Client: The target is an archaeal JAB domain-containing protein: MNKHLKFFQEIQDLDVESEEVKREIIEMVTNEYWYLIYTASRLLSREISVLIDCNDEIWVDWGTVSQVKLSPPVGAKLPFKLWVHTHPYNNAYWSFTDRQSLEIAKTILEKALVLGEDGILFAQIQSTFSKVNGEIVRNLSWTEEDVTSWFEHHFKDFERSAN

The starting nanobody, numbered sequentially along its chain, is: QVQLVESGGGLVRTGGSLRLSCAASGSIIRENAIKWYRQAPGLQREWIATILPSGKTNYASSVEGRFTGSRENEETVYLYLNNLEPEDTAVYYCEVFDLETLLFYWGQGTQVTVSS

The predicted pose of the binder on its target:
């Protein structure tokens, strides 16, 4: 993406908490440019956390180089549509901290992505019927095994540089 | 193709020093930030240093004050490892993000072993 090249040229000189960095991440989220968000995370050496609320407002937060928790901001409206976070120096997997976040958010979060070196892992809401309560229960569920590779995702959204 | 070659690793005693090198074509080294990371067996990768094209440097807190990165010529970035401790034992890699391909490239790594 040509409009993002200048951002990536300058990103390592930028303050991660600046409005410029946040604005670029929000634009990437809006376009679902997940590989570019992963790339930004690796270049900044920080985990990125993105939360989209039920009104489609986008919130960006920062972790350390190796860790970020789901931390709902004041003013975000439940339920959350999406939580995305990155592992800039590891494959996509649900860490202990990630699993704690998912468990806390089970009833208020519809979908989560973790972005890693090898691709994307997904968690999404599933509906089950509770015979005890006579009602449908909606809970987030996840797997450890269905990483969608960057080759597959990148090919669909961005041209590979192999040309 | 972008190819990076790390060198300069070896066996050293606690308190010793090494100089690691990251070499590639001059345009790659000159025009891009070079990152160093390390990985010990059974541990996650650890980012340790970034050397920007301007020569500015950033370090992880675990190595700040002991490690120094520099750009001494247009084809090589160096990482000086000082006051080494056994916990610094790892394979050290340099990495570049290529703006033309939007891909990360890294080398084969160079082993650093610090004995007590």
């Amino acid at each position: 993406m040509n409009k993002h090249l200048k951002f990536f040229q300058e990103i390592q000189d930028l303050d991660v908490e600046s409005e410029e960095v946040k604005r670029e991440i929000i634009e990437m989220v809006t376009n679902e440019y997940w590989y570019l968000i992963y790339t930004a995370s690796r270049l900044l050496s920080r985990e990125i956390s993105v939360l989209i609320d039920c009104n489609d407002e986008i919130w960006v937060d920062w972790g350390t180089v190796s860790q970020v928790k789901l931390s709902p901001p004041v003013g975000a409206k439940l339920p959350f549509k999406l939580w995305v976070h990155t592992h800039p120096y590891n494959n996509a997997y649900w860490s202990f901290t990630d699993r704690q976040s998912l468990e806390i958010a089970k009833t208020i979060l519809e979908k989560a992505l973790v972005l890693g070196e090898d691709g994307i892992l997904f968690a999404q809401i599933q509906s089950t019927f509770s015979k005890v309560n006579g009602e449908i229960v909606r809970n987030l569920s996840w797997t450890e095994e269905d990483v969608t590779s960057w080759f597959e995702h990148h090919f669909k959204d961005f041209e590979r540089s192999a040309n | 193709q972008v190819q990076l070659v790390e060198s300069g690793g070896g066996l050293v005693r606690t308190g010793g020093s090494l100089r690691l090198s990251c070499a590639a074509s001059g345009s790659i080294i000159r025009e891009n930030a070079i990152k160093w990371y390390r990985q010990a067996p059974g541990l996650q990768r650890e980012w340790i240093a970034t050397i920007l094209p301007s020569g500015k440097t950033n370090y992880a807190s675990s190595v700040e004050g002991r490690f120094t990165g520099s750009r001494e010529n247009e084809e090589t970035v160096y990482l000086y490892l000082n006051n080494l401790e056994p916990e610094d034992t790892a394979v050290y890699y340099c990495e570049v993000f290529d703006l033309e391909t939007l891909l990360f490239y890294w080398g084969q790594g160079t082993q650093v072993t610090v004995s007590s």

Consultant: No experiment backs the structures or binding outcomes here; all are computed predictions.

Client: Which direction does affinity move with F97N?

Consultant: Downward, by prediction. Phe97 in CDR3 rests against the target's Phe8, Thr39 and Leu43, and with asparagine no reliable pose emerges. A small polar amide probably cannot cover that largely hydrophobic helical surface.

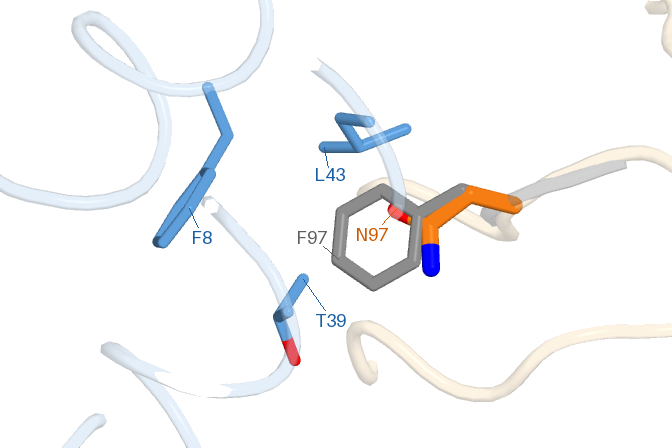
F97N beside target Phe8, Thr39 and Leu43, with the old side chain gray, the new one orange and target residues blue. Here and below, any dashes link polar atoms that lie close in one sampled model; only those that persist from model to model count as bonds in the text.

Client: Weaker or stronger: the binder with F104L?

Consultant: Weaker, as modelled. Phe104, also in CDR3, lies against the target's Thr39, Arg42 and Leu43, and the mutant has no convincing placement. Leucine is hydrophobic too, so the ring's size or flat face seems to matter.

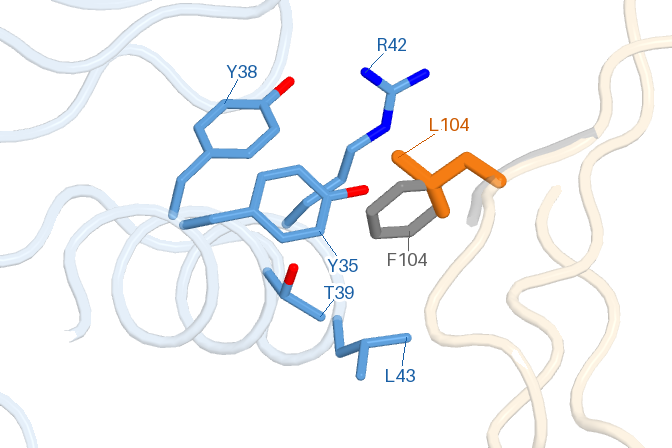
F104L laid onto the parent's pose, with target Tyr35, Tyr38, Thr39, Arg42 and Leu43.

Client: Does L99F/F104Y strengthen the hold on the target?

Consultant: No, predicted binding gets much weaker. In the parent, CDR3's Leu99 meets the target's Phe8 and Gln9, while Phe104 covers Thr39, Arg42 and Leu43. The mutant's pose is uncertain. Extra bulk at 99 or a hydroxyl at 104 could be responsible, but the swaps cannot be separated.

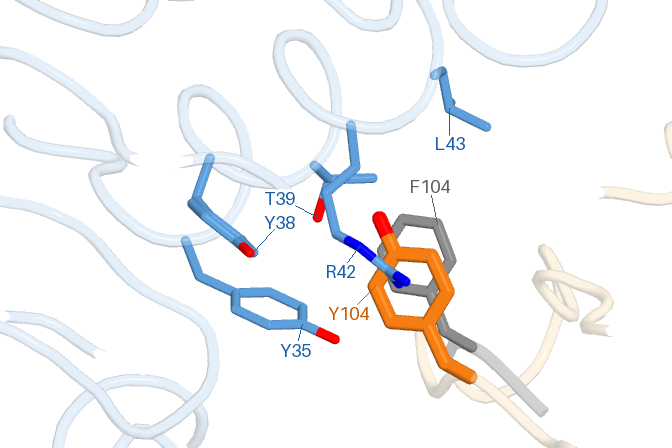
F104Y with target Tyr35, Tyr38, Thr39, Arg42 and Leu43.

Client: Suppose L52I were present. Would this be a poorer binder?

Consultant: No, a better one is predicted, and it becomes the parent. Both side chains sit in CDR2 against the target's Gln12, so the contacts don't explain the gain.

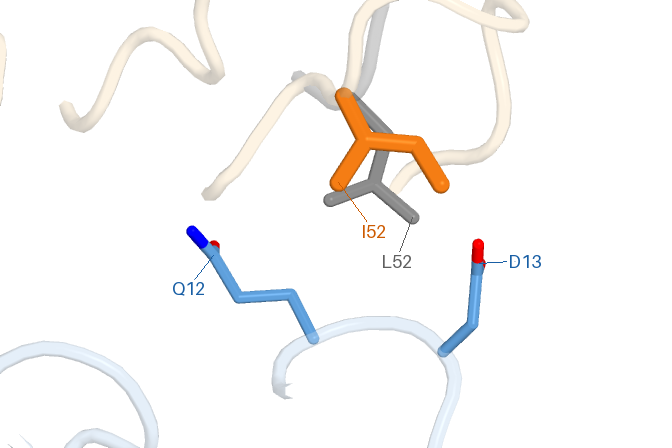
L52I with target Gln12 and Asp13.

Client: Would the A33S mutant bind weaker than the parent, or stronger?

Consultant: Weaker, most likely, going by the prediction. Ala33 in CDR1 only grazes the target's Gln12. Serine adds a hydrogen bond to it, but framework Arg45 loses its packing against target Tyr89. One new bond evidently need not improve the whole interface.

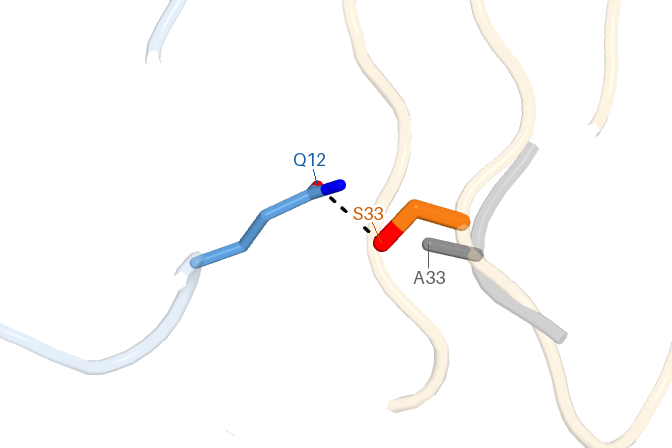
A33S with target Gln12.

Client: Which way does affinity go with E95L?

Consultant: Sharply downward, in the prediction. Glu95 in CDR3 forms a salt bridge with the target's Arg42. Leucine cannot pair with that charge, which may be why the mutant finds no dependable pose.

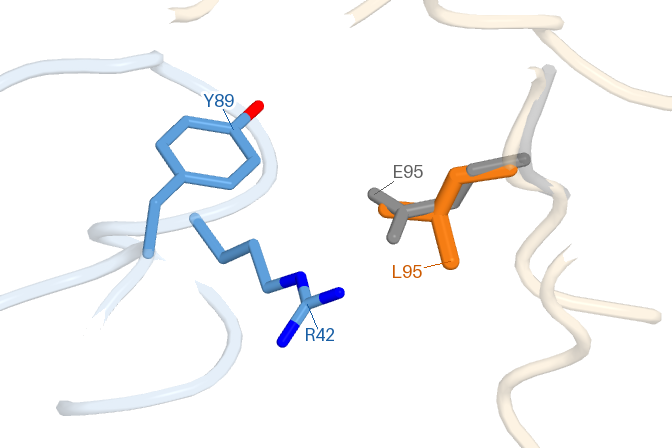
E95L laid onto the parent's pose, with target Arg42 and Tyr89.

Client: Weaker or stronger with N58Y?

Consultant: Weaker, as computed. Asn58 in CDR2 has no lasting contact with the target, and tyrosine merely brushes the target's Gln12 and Asp13. The ring gains little, though that doesn't account for the decline.

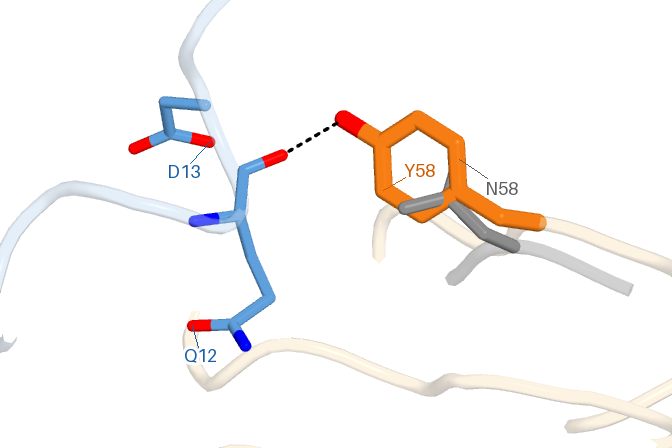
N58Y with target Gln12 and Asp13.

Client: Does L103K strengthen binding?

Consultant: No, predicted binding stays roughly where it was, and the parent is kept. Leu103 in CDR3 leans on the target's Phe158, whereas lysine just skims target Tyr35 and Phe151. The binder's neighbouring Leu102 gains packing on target Leu5 and Phe158, perhaps compensating.

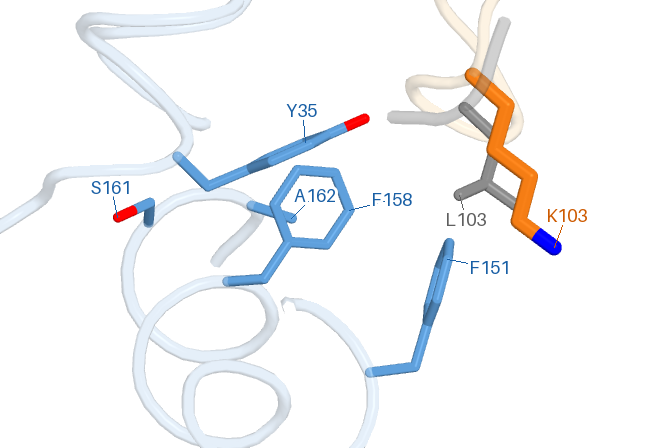
L103K with target Tyr35, Phe151, Phe158, Ser161 and Ala162.

Client: Suppose A33S/K35F were present. Would binding be poorer?

Consultant: No, it is predicted to be better, and this mutant becomes the parent. In CDR1, Lys35 lay against the target's Leu43, hydrogen-bonding to its backbone and to target Ser45. Phe35 instead packs against target Tyr89, and the binder shifts. Where alanine scarcely reached target Gln12, Ser33 makes both backbone and side-chain hydrogen bonds.

The binder's Tyr37 and Thr50 gain hydrogen bonds to target Arg42 and Tyr89 respectively, and its Pro53 meets Gln12. Framework Gln44 loses its contacts with target Asn90 and Tyr93, but binder Arg45 escapes the like charge of Arg42. Since A33S alone did worse, K35F appears to make the difference, although it is untested without serine.

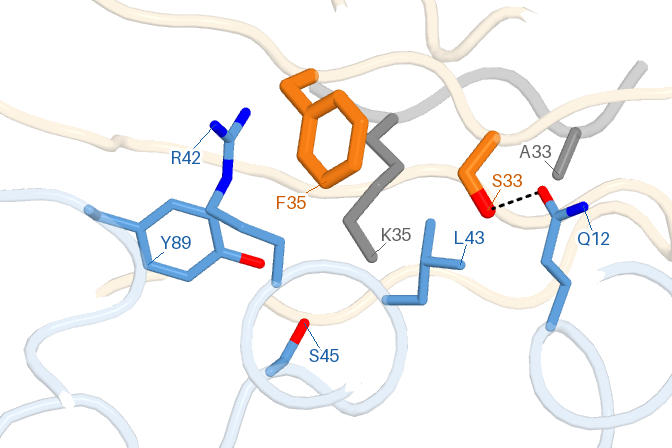
A33S/K35F with target Gln12, Arg42, Leu43, Ser45 and Tyr89.

Client: Would the L102N mutant bind weaker than the parent, or stronger?

Consultant: Much weaker, the prediction says. Leu102 in CDR3 nestles among the target's Leu5, Phe8 and Phe158, with a backbone hydrogen bond to target Tyr35. Asparagine leaves the pose unresolved, plausibly because a polar amide suits that greasy cluster poorly.

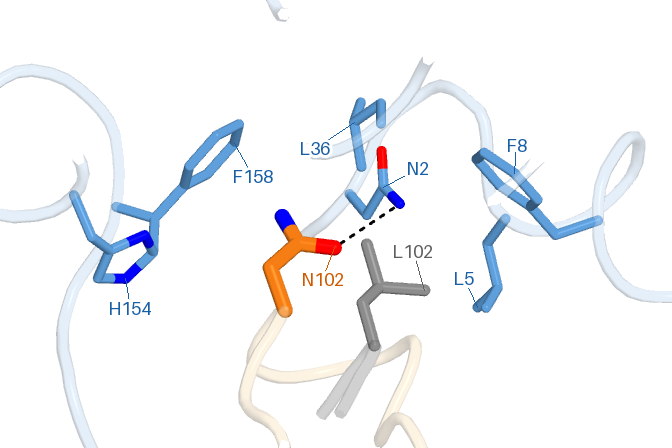
L102N with target Asn2, Leu5, Phe8, Leu36, His154 and Phe158.

Client: Which direction does affinity move with F97V?

Consultant: Steeply downward, as modelled. CDR3's Phe97 now spans the target's Phe8, Gln12, Thr39 and Leu43, while valine hardly reaches Arg42. The binder moves, gaining contacts with target Asn2, Leu5 and Glu117, but its Ser33 and Pro53 let go of Gln12. Together with F97N, this suggests the site needs a large hydrophobic group.

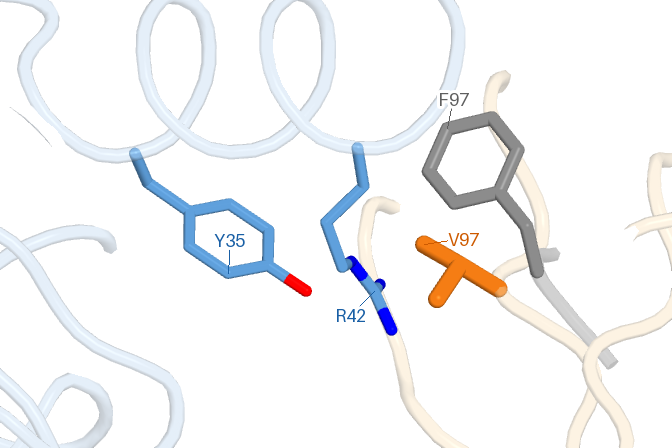
F97V with the parent laid onto the new pose, showing target Tyr35 and Arg42.

Client: Weaker or stronger: F104L on the current parent?

Consultant: Far weaker, by prediction. CDR3's Phe104 still lies on the target's Thr39 and Arg42, and leucine again gives no trustworthy pose. The ring seems just as necessary in the shifted arrangement.

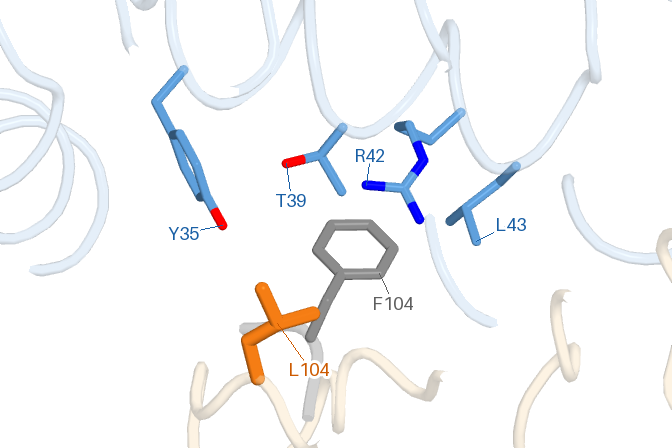
F104L laid onto the parent's pose, with target Tyr35, Thr39, Arg42 and Leu43.

Client: Does I52R strengthen the hold on the target?

Consultant: Yes, it strengthens predicted binding and gives the new parent. Ile52 in CDR2 packed only against the target's Gln12. Arginine keeps that contact and extends along target Asp13, hydrogen-bonds to the Leu14 backbone and forms a salt bridge with Asp15. The binder's Ser54 also gains a hydrogen bond to Asp13. A long, positive side chain apparently suits this acidic stretch.

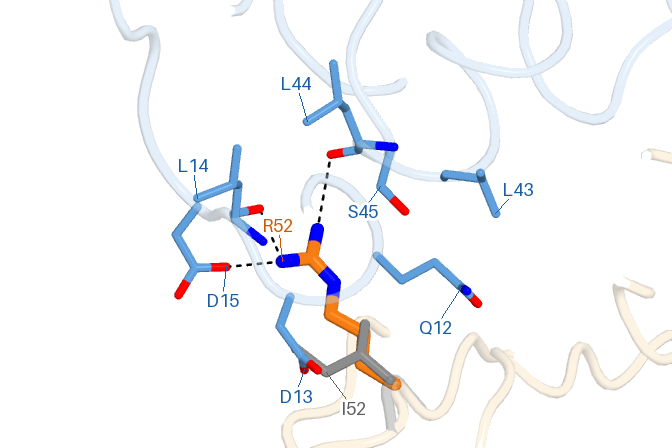
I52R with target Gln12, Asp13, Leu14, Asp15, Leu43, Leu44 and Ser45.

Client: Suppose S33P were present. Would this become a poorer binder?

Consultant: Yes, a poorer one is expected. Proline has neither a backbone NH nor a hydroxyl, and mere packing replaces this CDR1 residue's two hydrogen bonds to the target's Gln12. Binder Asn32 loses its bond to Gln12 too, and Arg52 trades target Asp13 and Leu14 for Ser45. The bonds to Gln12 likely matter in this pose.

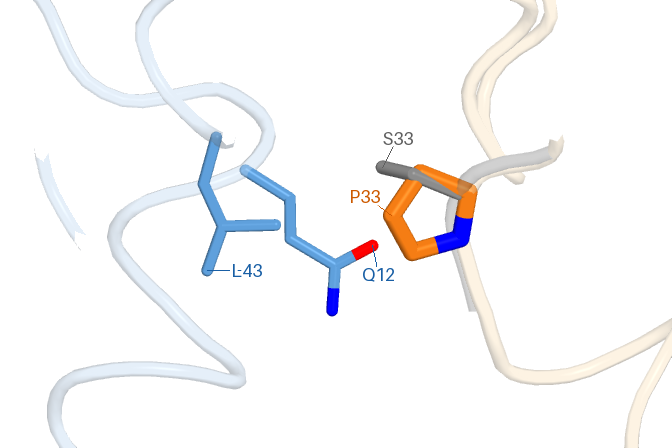
S33P with target Gln12 and Leu43.

Client: Would the E31Y mutant bind weaker than the parent, or stronger?

Consultant: Probably neither; the predictions are roughly equal, so the parent stays. Glu31 in CDR1 is only in glancing contact with the target's Gln12. Tyr31 hydrogen-bonds to it through the backbone, so the ring itself seems to add little.

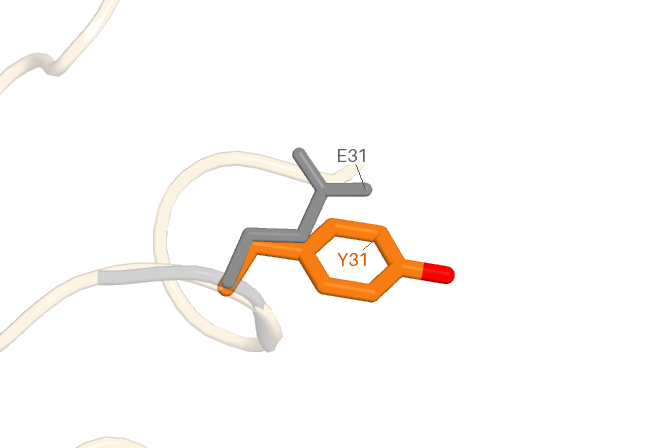
E31Y, with no target residue close enough to be drawn.

Client: Where does affinity go with S33T?

Consultant: Nowhere; predicted affinity stays put, as does the parent. Threonine retains a hydroxyl and both CDR1 hydrogen bonds to the target's Gln12. Binder Arg52 loses target Asp13, Leu14 and Asp15, but it and Asn58 bond to target Ser45, while binder Tyr37 bonds to target Glu117. These changes may cancel out.

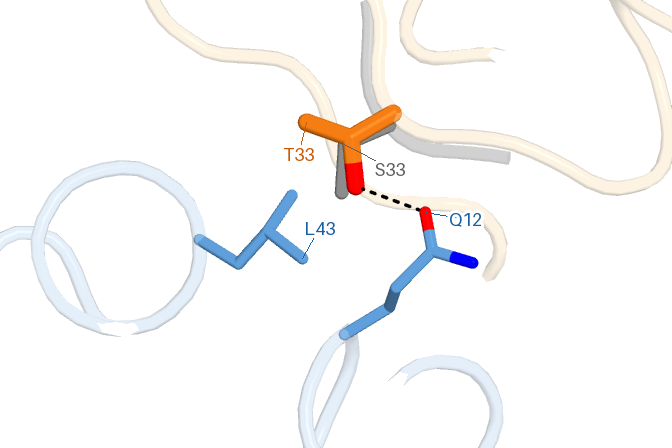
S33T with target Gln12 and Leu43.

Client: Weaker or stronger: the binder with F35Y?

Consultant: Much weaker, as computed. The CDR1 ring leaves the target's Tyr89 for Gln12 and Leu43 as the binder shifts. Binder Asn32 and Ser33 lose their bonds to Gln12, and Arg45 returns near target Arg42, positive against positive. Binder Arg52 and Lys56 gain salt bridges to target Asp13, apparently not enough. The added hydroxyl may not fit the parent's pose.

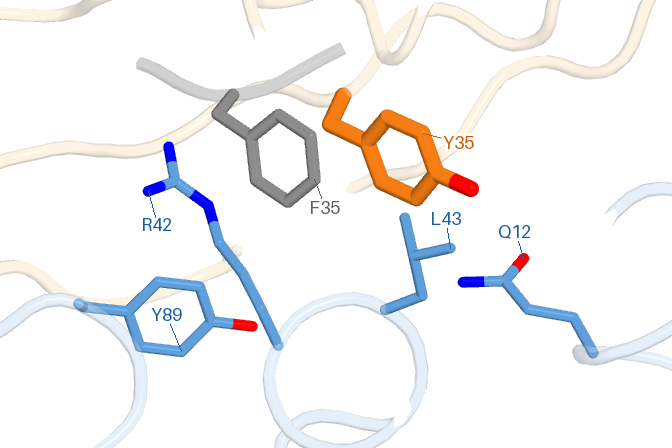
F35Y with target Gln12, Arg42, Leu43 and Tyr89.

Client: Does P53H/F104L strengthen binding?

Consultant: No, predicted binding gets far weaker. In CDR2, histidine keeps proline's packing on the target's Gln12 and Asp13 and adds a hydrogen bond to Asp13. In CDR3, leucine gives up the ring's packing on target Thr39 and Arg42, only grazing Arg42 and Glu117. Binder Asn32 and Phe97 also lose Gln12. F104L is the likely cause, having hurt both times alone; the effect of P53H itself is unknown.

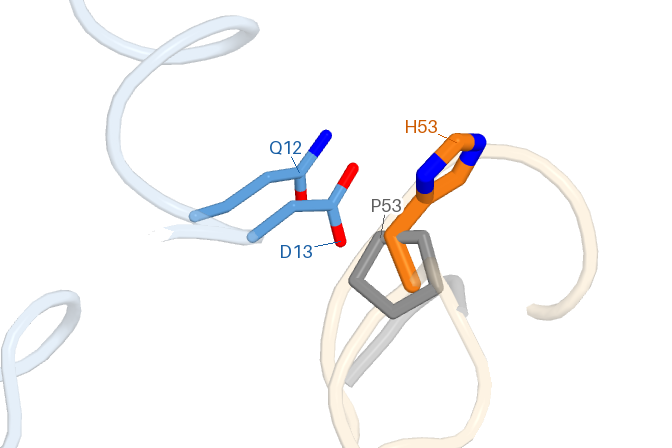
P53H with target Gln12 and Asp13.

Client: Which design is best overall?

Consultant: The one carrying A33S/K35F/L52R relative to the start. It is predicted to bind far better than the starting nanobody, with moderate confidence in its interface: QVQLVESGGGLVRTGGSLRLSCAASGSIIRENSIFWYRQAPGLQREWIATIRPSGKTNYASSVEGRFTGSRENEETVYLYLNNLEPEDTAVYYCEVFDLETLLFYWGQGTQVTVSS

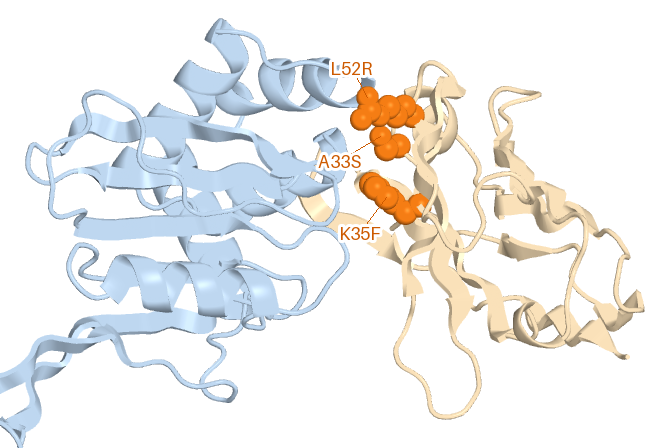
The whole final complex, with the target pale blue, the binder pale orange and side chains that differ from the start as orange spheres.

Client: What does this target want from a binder?

Consultant: The predictions favor a hydrophobic CDR3 on the target's helices: Phe97 over Phe8, Thr39 and Leu43, Phe104 over Thr39 and Arg42, and Leu102 against Phe8 and Phe158. They also favor an acid at binder position 95 to pair with Arg42.

In CDR1, they favor phenylalanine at 35 against target Tyr89, accompanied by serine or threonine at 33 to hydrogen-bond with Gln12. In CDR2, arginine at 52 does best, reaching the target's acidic stretch from Asp13 to Asp15. Binder positions 31 and 103 look more tolerant.

They argue against shrinking the rings at 97 and 104, asparagine at 97 or 102, losing the charge at 95, proline at 33, and tyrosine at 35 or 58. An added hydrogen bond does not by itself promise a gain, especially when other contacts give way.